# Shaping a minibinder against a Brevibacillus formosus protein

The target is a protein from Brevibacillus formosus that contains an archaeal/bacterial peptidase C-terminal domain. Its binding site is a set of strands and their flanking loops, rich in aromatic side chains and including a cluster of charged ones.

Target sequence: MFKNMLRNVLCASAVISALTFGSQAAFANDIVQNQEKQSSAGGQIQAIKNQKDSVKPLYDYIWFRCTGLTNAHGWQTTFYNAKLTVNFTRTVTLQVNQTGNSPDVEYIIFKENGSTGGPTYLQARGSGPFLRQFVLEPGTYFVQYINYSKEPVDIYGTLS

Starting minibinder, 93 residues: MSDYDEIFSKYVEKFKSSDDEKAKKLIKKINDFYKSLKSTEDKRRLIALVAFVAQLPDGKTAENIVKTMKLYINSVGLSEESKEKLLKILDEA

Predicted structure:
């Protein structure tokens, strides 16, 4: 019997850029995509050239997910795997879906090496989808989240 | 509320391993401040800030704690009264 040993928390996060990767998704904890795994190929140089002509993505988004998150696991962060680049002041949407028995999750957007100037959090009590929008200035952002409940929660979220 | 107090104390314990005596004194003051909070919302906001600081890879010196808490204090949404009190504690560290 393994129910009490069911799982430690499993979390992942990644960034997806609309222009930079086409539609390639990255897997945060186990997948590291080097830009030049088979470098020097002429076709890949041409794709890199298109990116280097100062075409910045119109927007990024990051996704994050956790399975079995409880208050014993502490806060989780996308800081090391997925950061959102905001190139001009715009509305950014935090959208989450969480499932569990009485989850009590708080999601906070932090600006890397800066201040958001005001509160940038979402309180999500109970299962279901939650959504909140924030006007963010240019910068690099990441998400921290904490389940305050001893009951595990499964989370899928995006910041875009 | 007791669930929040338990969670908060777990993060405060992460500073007990610090070799910096100023950091230990600072964390004790922050813990006393937490106990003085009457609002559940302010308690949650302080937990979020302390949790972030406690789990960063930077050293847990008083200087790093003050710098990091000041940088992120606005994002967590403490009430203005509680934010002013916390900033005063950080300024005196």
């Amino acid at each position: 019997m393994f129910k009490n040993m069911l799982r430690n928390v499993l979390c992942a996060s990644a960034v997806i850029s609309a222009l930079t990767f086409g539609s390639q998704a990255a897997f945060a904890n186990d997948i590291v995509q080097n830009q030049e795994k088979q470098s020097s190929a002429g076709g890949q140089i041409q794709a890199i050239k298109n990116q280097k002509d100062s075409v910045k993505p119109l927007y990024d988004y990051i996704w994050f997910r956790c399975t079995g998150l409880t208050n014993a696991h502490g806060w989780q962060t996308t800081f090391y795997n997925a950061k959102l680049t905001v190139n001009f002041t715009r509305t950014v949407t935090l959208q989450v879906n969480q499932t569990g028995n009485s989850p009590d999750v708080e999601y906070i957007i932090f600006k890397e090496n800066g201040s958001t100037g005001g509160p940038t959090y979402l309180q999500a009590r109970g299962s279901g989808p939650f959504l909140r929008q924030f006007v963010l200035e240019p910068g690099t952002y990441f998400v921290q989240y904490i389940n305050y409940s001893k009951e595990p929660v499964d989370i899928y979220g995006t910041l875009s | 509320m007791s669930d929040y107090d338990e969670i908060f104390s777990k993060y405060v314990e992460k500073f007990k391993s610090s070799d910096d005596e100023k950091a230990k004194k600072l964390i004790k003051k922050i813990n006393d401040f937490y106990k003085s909070l009457k609002s559940t919302e302010d308690k949650r906001r302080l937990i979020a800030l302390v949790a972030f600081v406690a789990q960063l890879p930077d050293g847990k010196t008083a200087e790093n704690i003050v710098k990091t808490m000041k940088l992120y204090i606005n994002s967590v949404g403490l009430s203005e009264e509680s934010k002013e009190k916390l900033l005063k504690i950080l300024d005196e560290a």

Every structure and binding outcome here is computed, not measured.

In the starting model, binder helix 1 lies against target N71, W75 and Y148. Helix 3 runs from the target's acidic D104 and E106 to its aromatic W75, F110 and F142. Helix 4 meets target F110 and the loop that follows it. Each round makes one or more substitutions in the running best and is compared with that design.

## Helices 3 and 4 across the strands

Is R45H/Q55E a favourable change for binding the target? Yes, it is predicted to be favourable. In helix 3, binder R45 forms a salt bridge with target E106 and hydrogen bonds with Y121 and Q123. The shorter histidine hydrogen bonds to E106 and still rests on Y121. Binder residue 55 lies against target W75 as either glutamine or glutamate.

Elsewhere, binder E6 gains a salt bridge to target K150, while binder F52 and V76 reach target W75 and I108, respectively. A better overall fit may explain the gain, though neither substitution can be credited alone. Both are carried forward.

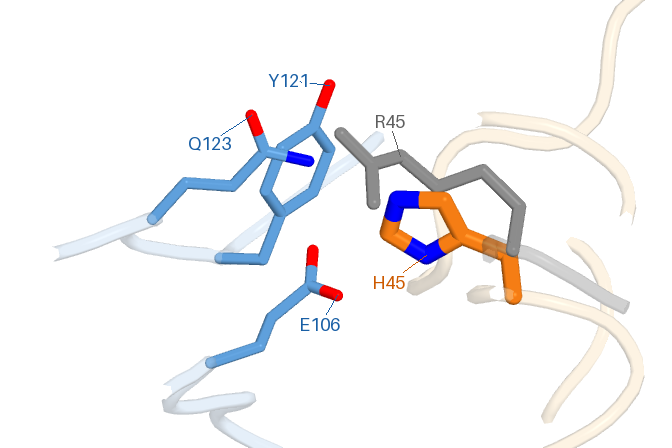
R45H, with the old side chain in gray, the new one in orange, and target E106, Y121 and Q123 in blue. Here and below, any dashes link polar atoms that lie close in one sampled model; the text goes by what most predictions agree on, which may be fewer bonds.

What would you expect H45R/Y72R to do to the strength of binding? Probably nothing, according to the prediction. Arginine at binder position 45 restores the salt bridge to target E106. In helix 4, R72 keeps the tyrosine's contact with target F110, adds F142, and hydrogen bonds to the backbone of K111 and E112. However, binder F52 leaves target W75 and binder L71 leaves target N113, so gains and losses may cancel. The running best stays.

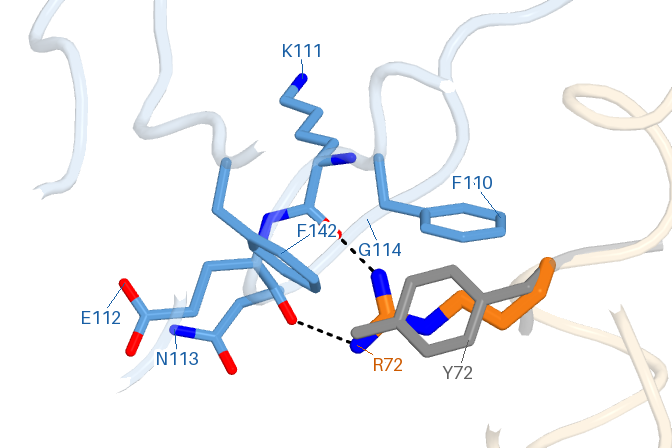
Y72R beside target F110, K111, E112 and F142.

What's the likely effect of D3W/Y72I/V76A? Likely a large loss in predicted binding. Beforehand, binder Y72 and V76 both cover target F110, V76 also touches target I108, and binder D3 only grazes the site. The variant cannot be placed reliably on the target, so its contacts are unknown. Smaller side chains may leave the hydrophobic patch poorly covered, but the new tryptophan could also contribute. The variant is dropped.

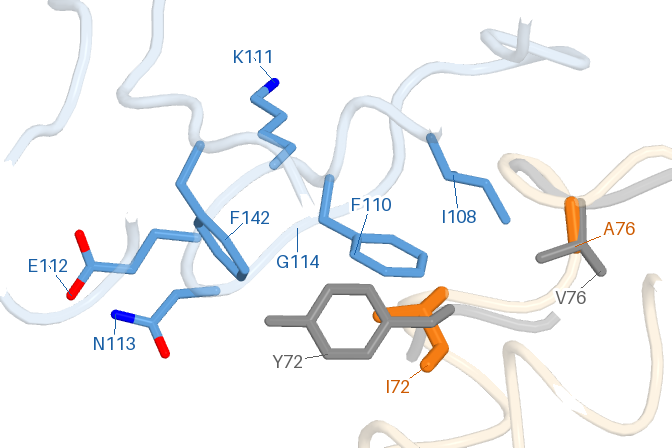
Y72I and V76A near target I108, F110 and F142.

## The flanks of the site

Would K10R hurt the binder's grip on the target? No, it is predicted to improve it. In binder helix 1, K10 hardly reaches target A72, whereas arginine hydrogen bonds to the backbone of target N71. Its longer reach and guanidinium group plausibly suit an exposed carbonyl. K10R joins the running best.

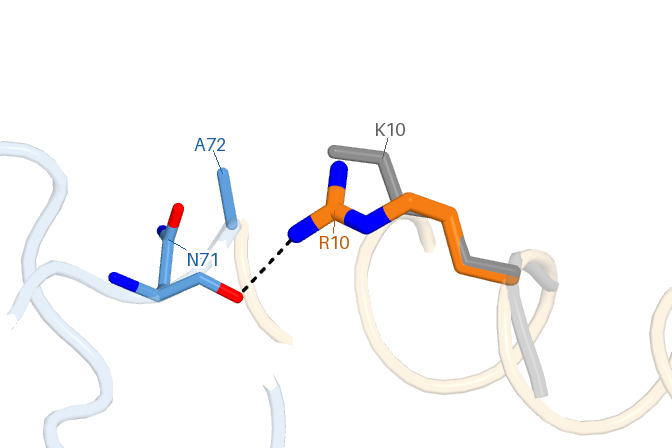
K10R beside target N71 and A72.

What's the binding outcome of G77D? A predicted reduction. Binder G77, in the loop after helix 4, only brushes target Y121. Aspartate sits against target P119 and Y121 and hydrogen bonds to the latter, while binder S75 gains a bond to the backbone of target T116. These added contacts do not explain the loss. The loop may need glycine's flexibility, or partly burying a charge may be costly. Glycine stays.

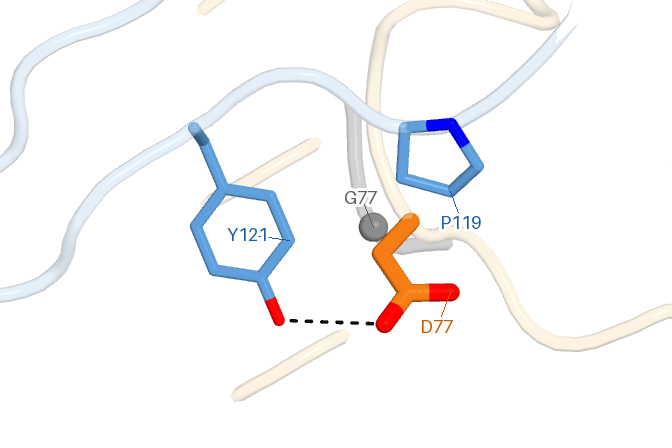
G77D beside target P119 and Y121.

Could Y11V/G77D be a favourable change? No, it is predicted to be strongly unfavourable. Binder D77 touches the same residues as in the previous round. In helix 1, Y11 lies against target W75 and hydrogen bonds to its backbone, but the short valine makes no lasting contact. Binder I47 now meets W75, apparently without making up the difference. Since the pair fares worse than G77D alone, losing the tyrosine probably adds its own cost. Neither substitution is kept.

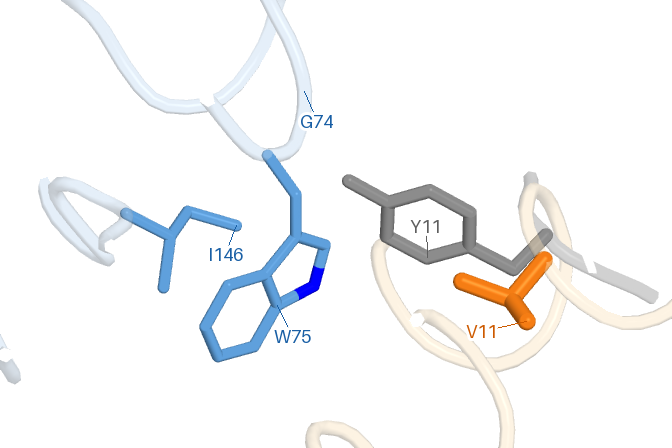
Y11V near target G74, W75 and I146.

What should L71K/S75G do to binding strength, if anything? It is expected to weaken it greatly. In helix 4, binder L71 rests on target N113 and G114, which lysine scarcely touches. Binder S75 contacts target F110 and hydrogen bonds to T116; glycine loses both, keeping only the backbone-to-backbone bond with target T120. Both substitutions thin the contact with this target loop, and this round cannot divide the blame. The running best is unchanged.

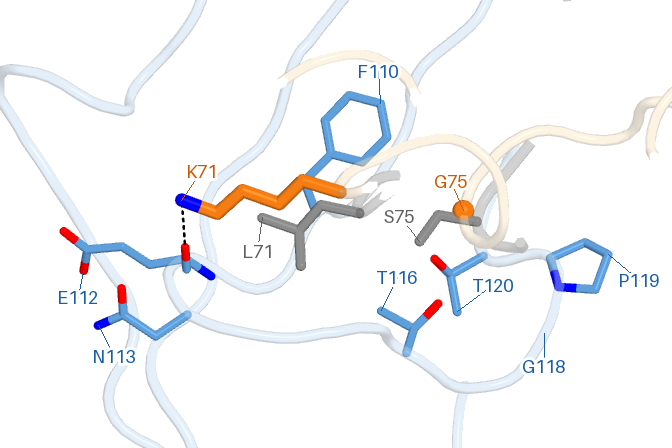
S75G and L71K near target F110, N113, T116 and T120.

## The acidic patch and target Y148

What effect is Y4L/R44H/P57V likely to have? A loss in predicted binding. Binder Y4 hydrogen bonds to target D104, and binder R44 forms salt bridges with target D104 and E106. Leucine and histidine preserve the packing against target Y148 but give up these polar links, a plausible cause of the loss. Binder P57 skims target Y80, and valine there finds no stable partner.

Elsewhere, binder D3 and L56 gain contacts with target K150 and Y80, while binder E41 and F52 lose those with target Q123 and Q144. The variant is set aside.

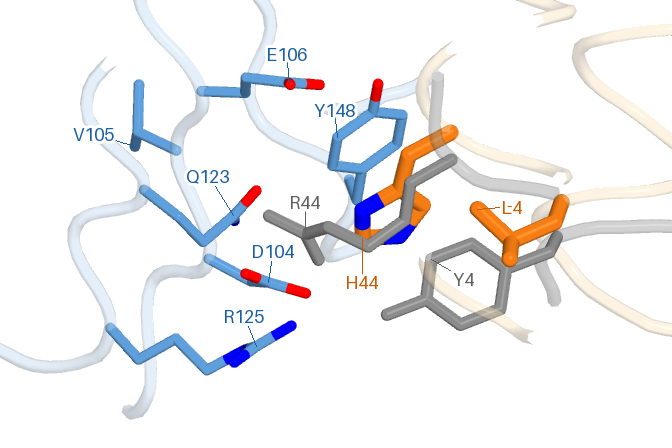
R44H and Y4L near target D104, E106, R125 and Y148.

Would S2I loosen the binder's hold? No, predicted binding holds steady. Binder S2, just before helix 1, has no persistent partner, while isoleucine lies against target D104 and Y148. Packing so near a chain end may be too loose to matter. Serine stays.

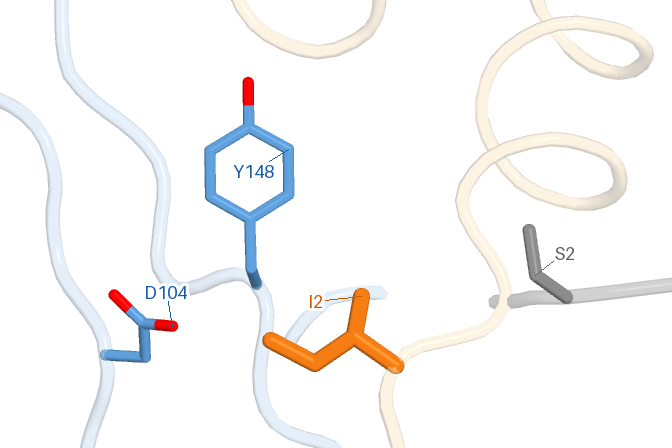
S2I beside target D104 and Y148, with the old binder laid onto the new pose.

## The target loop after F110

How does binding turn out with S75G alone? The prediction is a reduction. Binder G75 again keeps the backbone bond to target T120 but loses serine's contact with target F110 and hydrogen bond to T116, which probably accounts for the drop. The loss is smaller than with L71K/S75G, suggesting that L71K does harm of its own in that pair. The running best keeps serine.

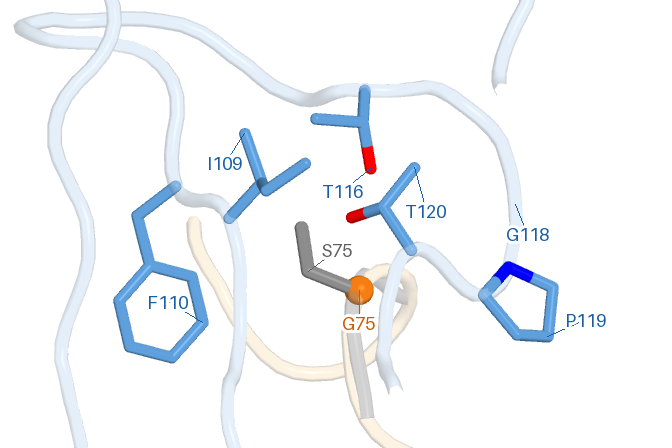
S75G near target F110, T116 and T120.

Would you call D3E/E41D/N74R favourable for binding? It is predicted to be neutral, neither favourable nor harmful. Binder E3 reaches target K150 more fully than aspartate does. Binder R74 touches target G117 and bonds to its backbone, where asparagine only skirts the loop, and binder I7 gains target I146. Meanwhile, shortening binder E41 keeps the hydrogen bond to target Q123 but breaks the salt bridge to R125. These effects may offset one another, and nothing is carried forward.

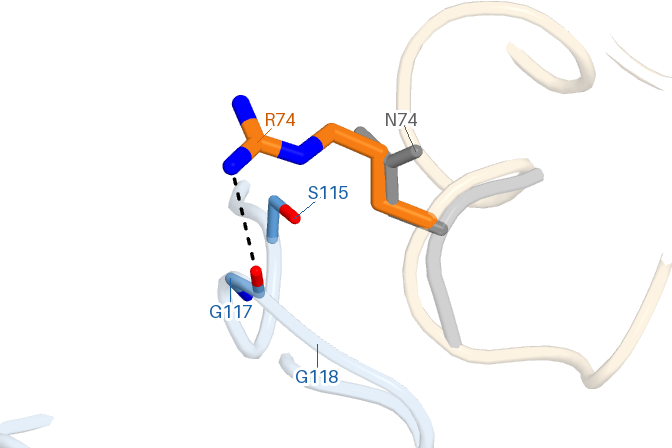
N74R beside target S115, G117 and G118.

## The aromatic contacts and their polar neighbours

What would you expect from E6Y/Y11F/E41P? Probably weaker binding, by the prediction. Binder E6 and E41 lose their salt bridges to target K150 and R125: tyrosine only grazes target N71 and A72, and proline also gives up the bond to target Q123. Binder F11 fits against target G74, W75 and I146 but has no hydroxyl to bond to the W75 backbone.

Binder R10 gains a bond to the backbone of target A72, and binder H45 packs against target E106, yet the lost polar links seem to count for more. The variant is dropped.

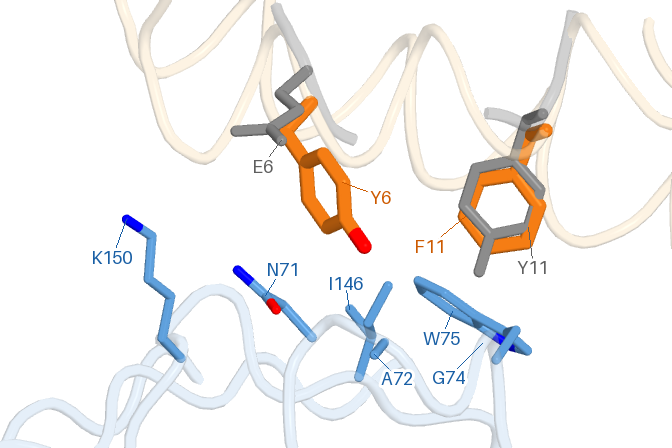
Y11F and E6Y near target N71, W75, I146 and K150.

What's the likely effect of R44K/G77N? Likely a large loss in computed binding. Binder K44 stays on target Y148 and hydrogen bonds to Q123, but it loses arginine's salt bridges to D104 and E106 while remaining near the target's positive R125. Binder N77 contacts target P119 and Y121 much as aspartate does. Asparagine is neutral, so any penalty shared by the two would point to the loss of glycine more than to charge. Neither substitution is tested alone, and neither is kept.

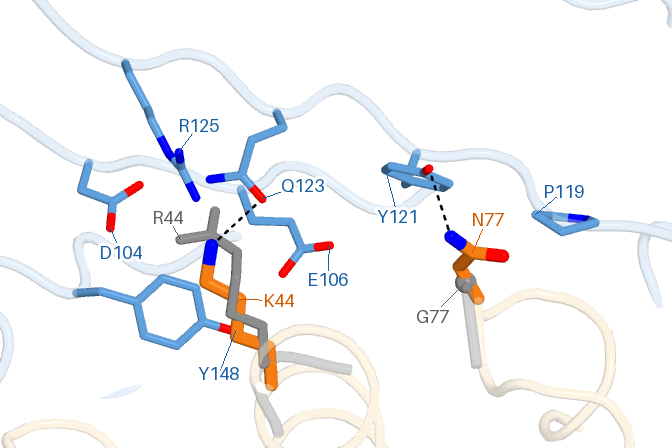
R44K and G77N near target D104, E106, P119, Y121, R125 and Y148.

Would R10K/F52L/S75G hurt the binder's grip? No, it is predicted to improve it. Binder K10 gives up the bond to target N71, and binder G75 again keeps only its bond to target T120. In helix 3, L52 touches target F110, F142 and Q144, just as phenylalanine does. Binder I7 shifts from target Y148 to I146, binder H45 and L56 gain packing on target E106 and F79, and binder E41 and R44 lose salt bridges to target R125 and E106.

R10K undoes an earlier gain and S75G is unfavourable alone, so F52L is the likeliest source of the improvement, perhaps because a smaller side chain lets the helices settle differently. It is not isolated, however, and the benefit may depend on the combination. All three enter the running best.

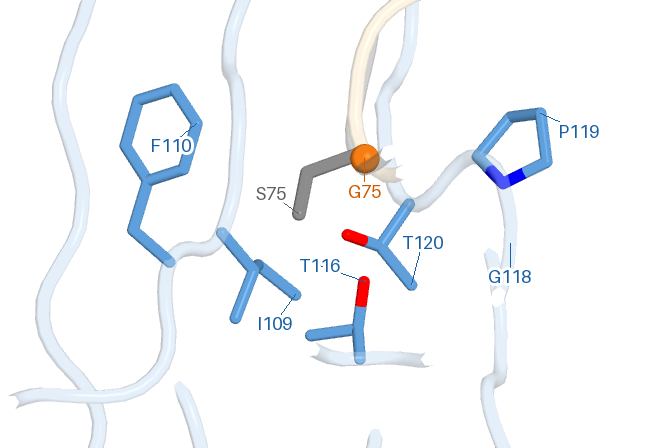
S75G beside target F110, T116, P119 and T120.

What's the binding outcome of E41Q? No meaningful shift is predicted. Glutamine at binder position 41 keeps the hydrogen bond to target Q123 and adds one to Y121, while binder I7 and R44 regain contacts with target Y148. The glutamate has no salt bridge left to lose in this design, which may be why its charge is dispensable. The running best stands.

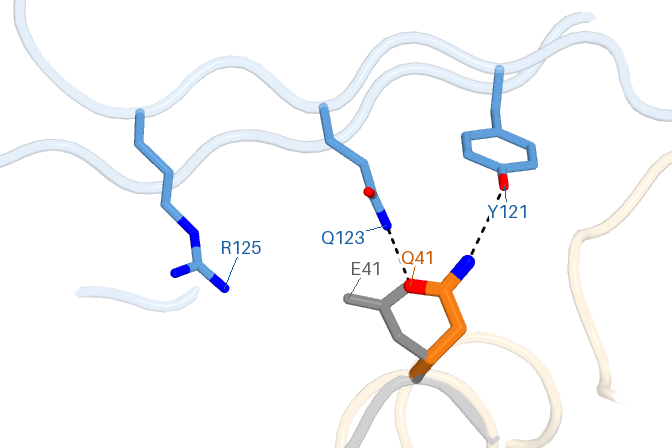
E41Q beside target Y121, Q123 and R125.

## The whole interface

The best design overall carries R45H/F52L/Q55E/S75G relative to the start. It is predicted to bind far better, and its interface is modelled with confidence.

Final sequence: MSDYDEIFSKYVEKFKSSDDEKAKKLIKKINDFYKSLKSTEDKRHLIALVALVAELPDGKTAENIVKTMKLYINGVGLSEESKEKLLKILDEA

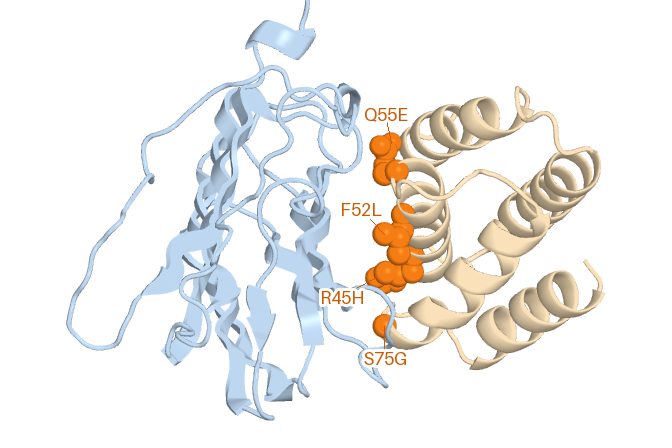
The final complex, with the target in pale blue, the binder in pale orange, and side chains that differ from the start as orange spheres.

Around target W75, the predictions favour tyrosine at binder position 11, offering both a ring and a hydroxyl, with the small binder A48 and A51 alongside. At the acidic patch, they favour arginine at binder position 44 to pair with target D104, and binder Y4 against target Y148. The best design meets target E106 with histidine at binder position 45, while position 41 accepts several polar side chains that bond to target Q123.

Around target F110, they favour hydrophobic cover from binder L52, Y72 and V76, with binder L71 on the adjoining loop, although a long arginine at 72 is tolerated alongside H45R. Binder position 75 holds target T120 through its backbone, and glycine there comes out ahead only together with R10K/F52L.

The predictions argue against variants that shrink binder Y11 or the Y72 and V76 pair, replace R44 or G77, or put lysine at 71. Extra contacts at the rim bring no reliable predicted gain, so each substitution is best judged by how the whole interface responds.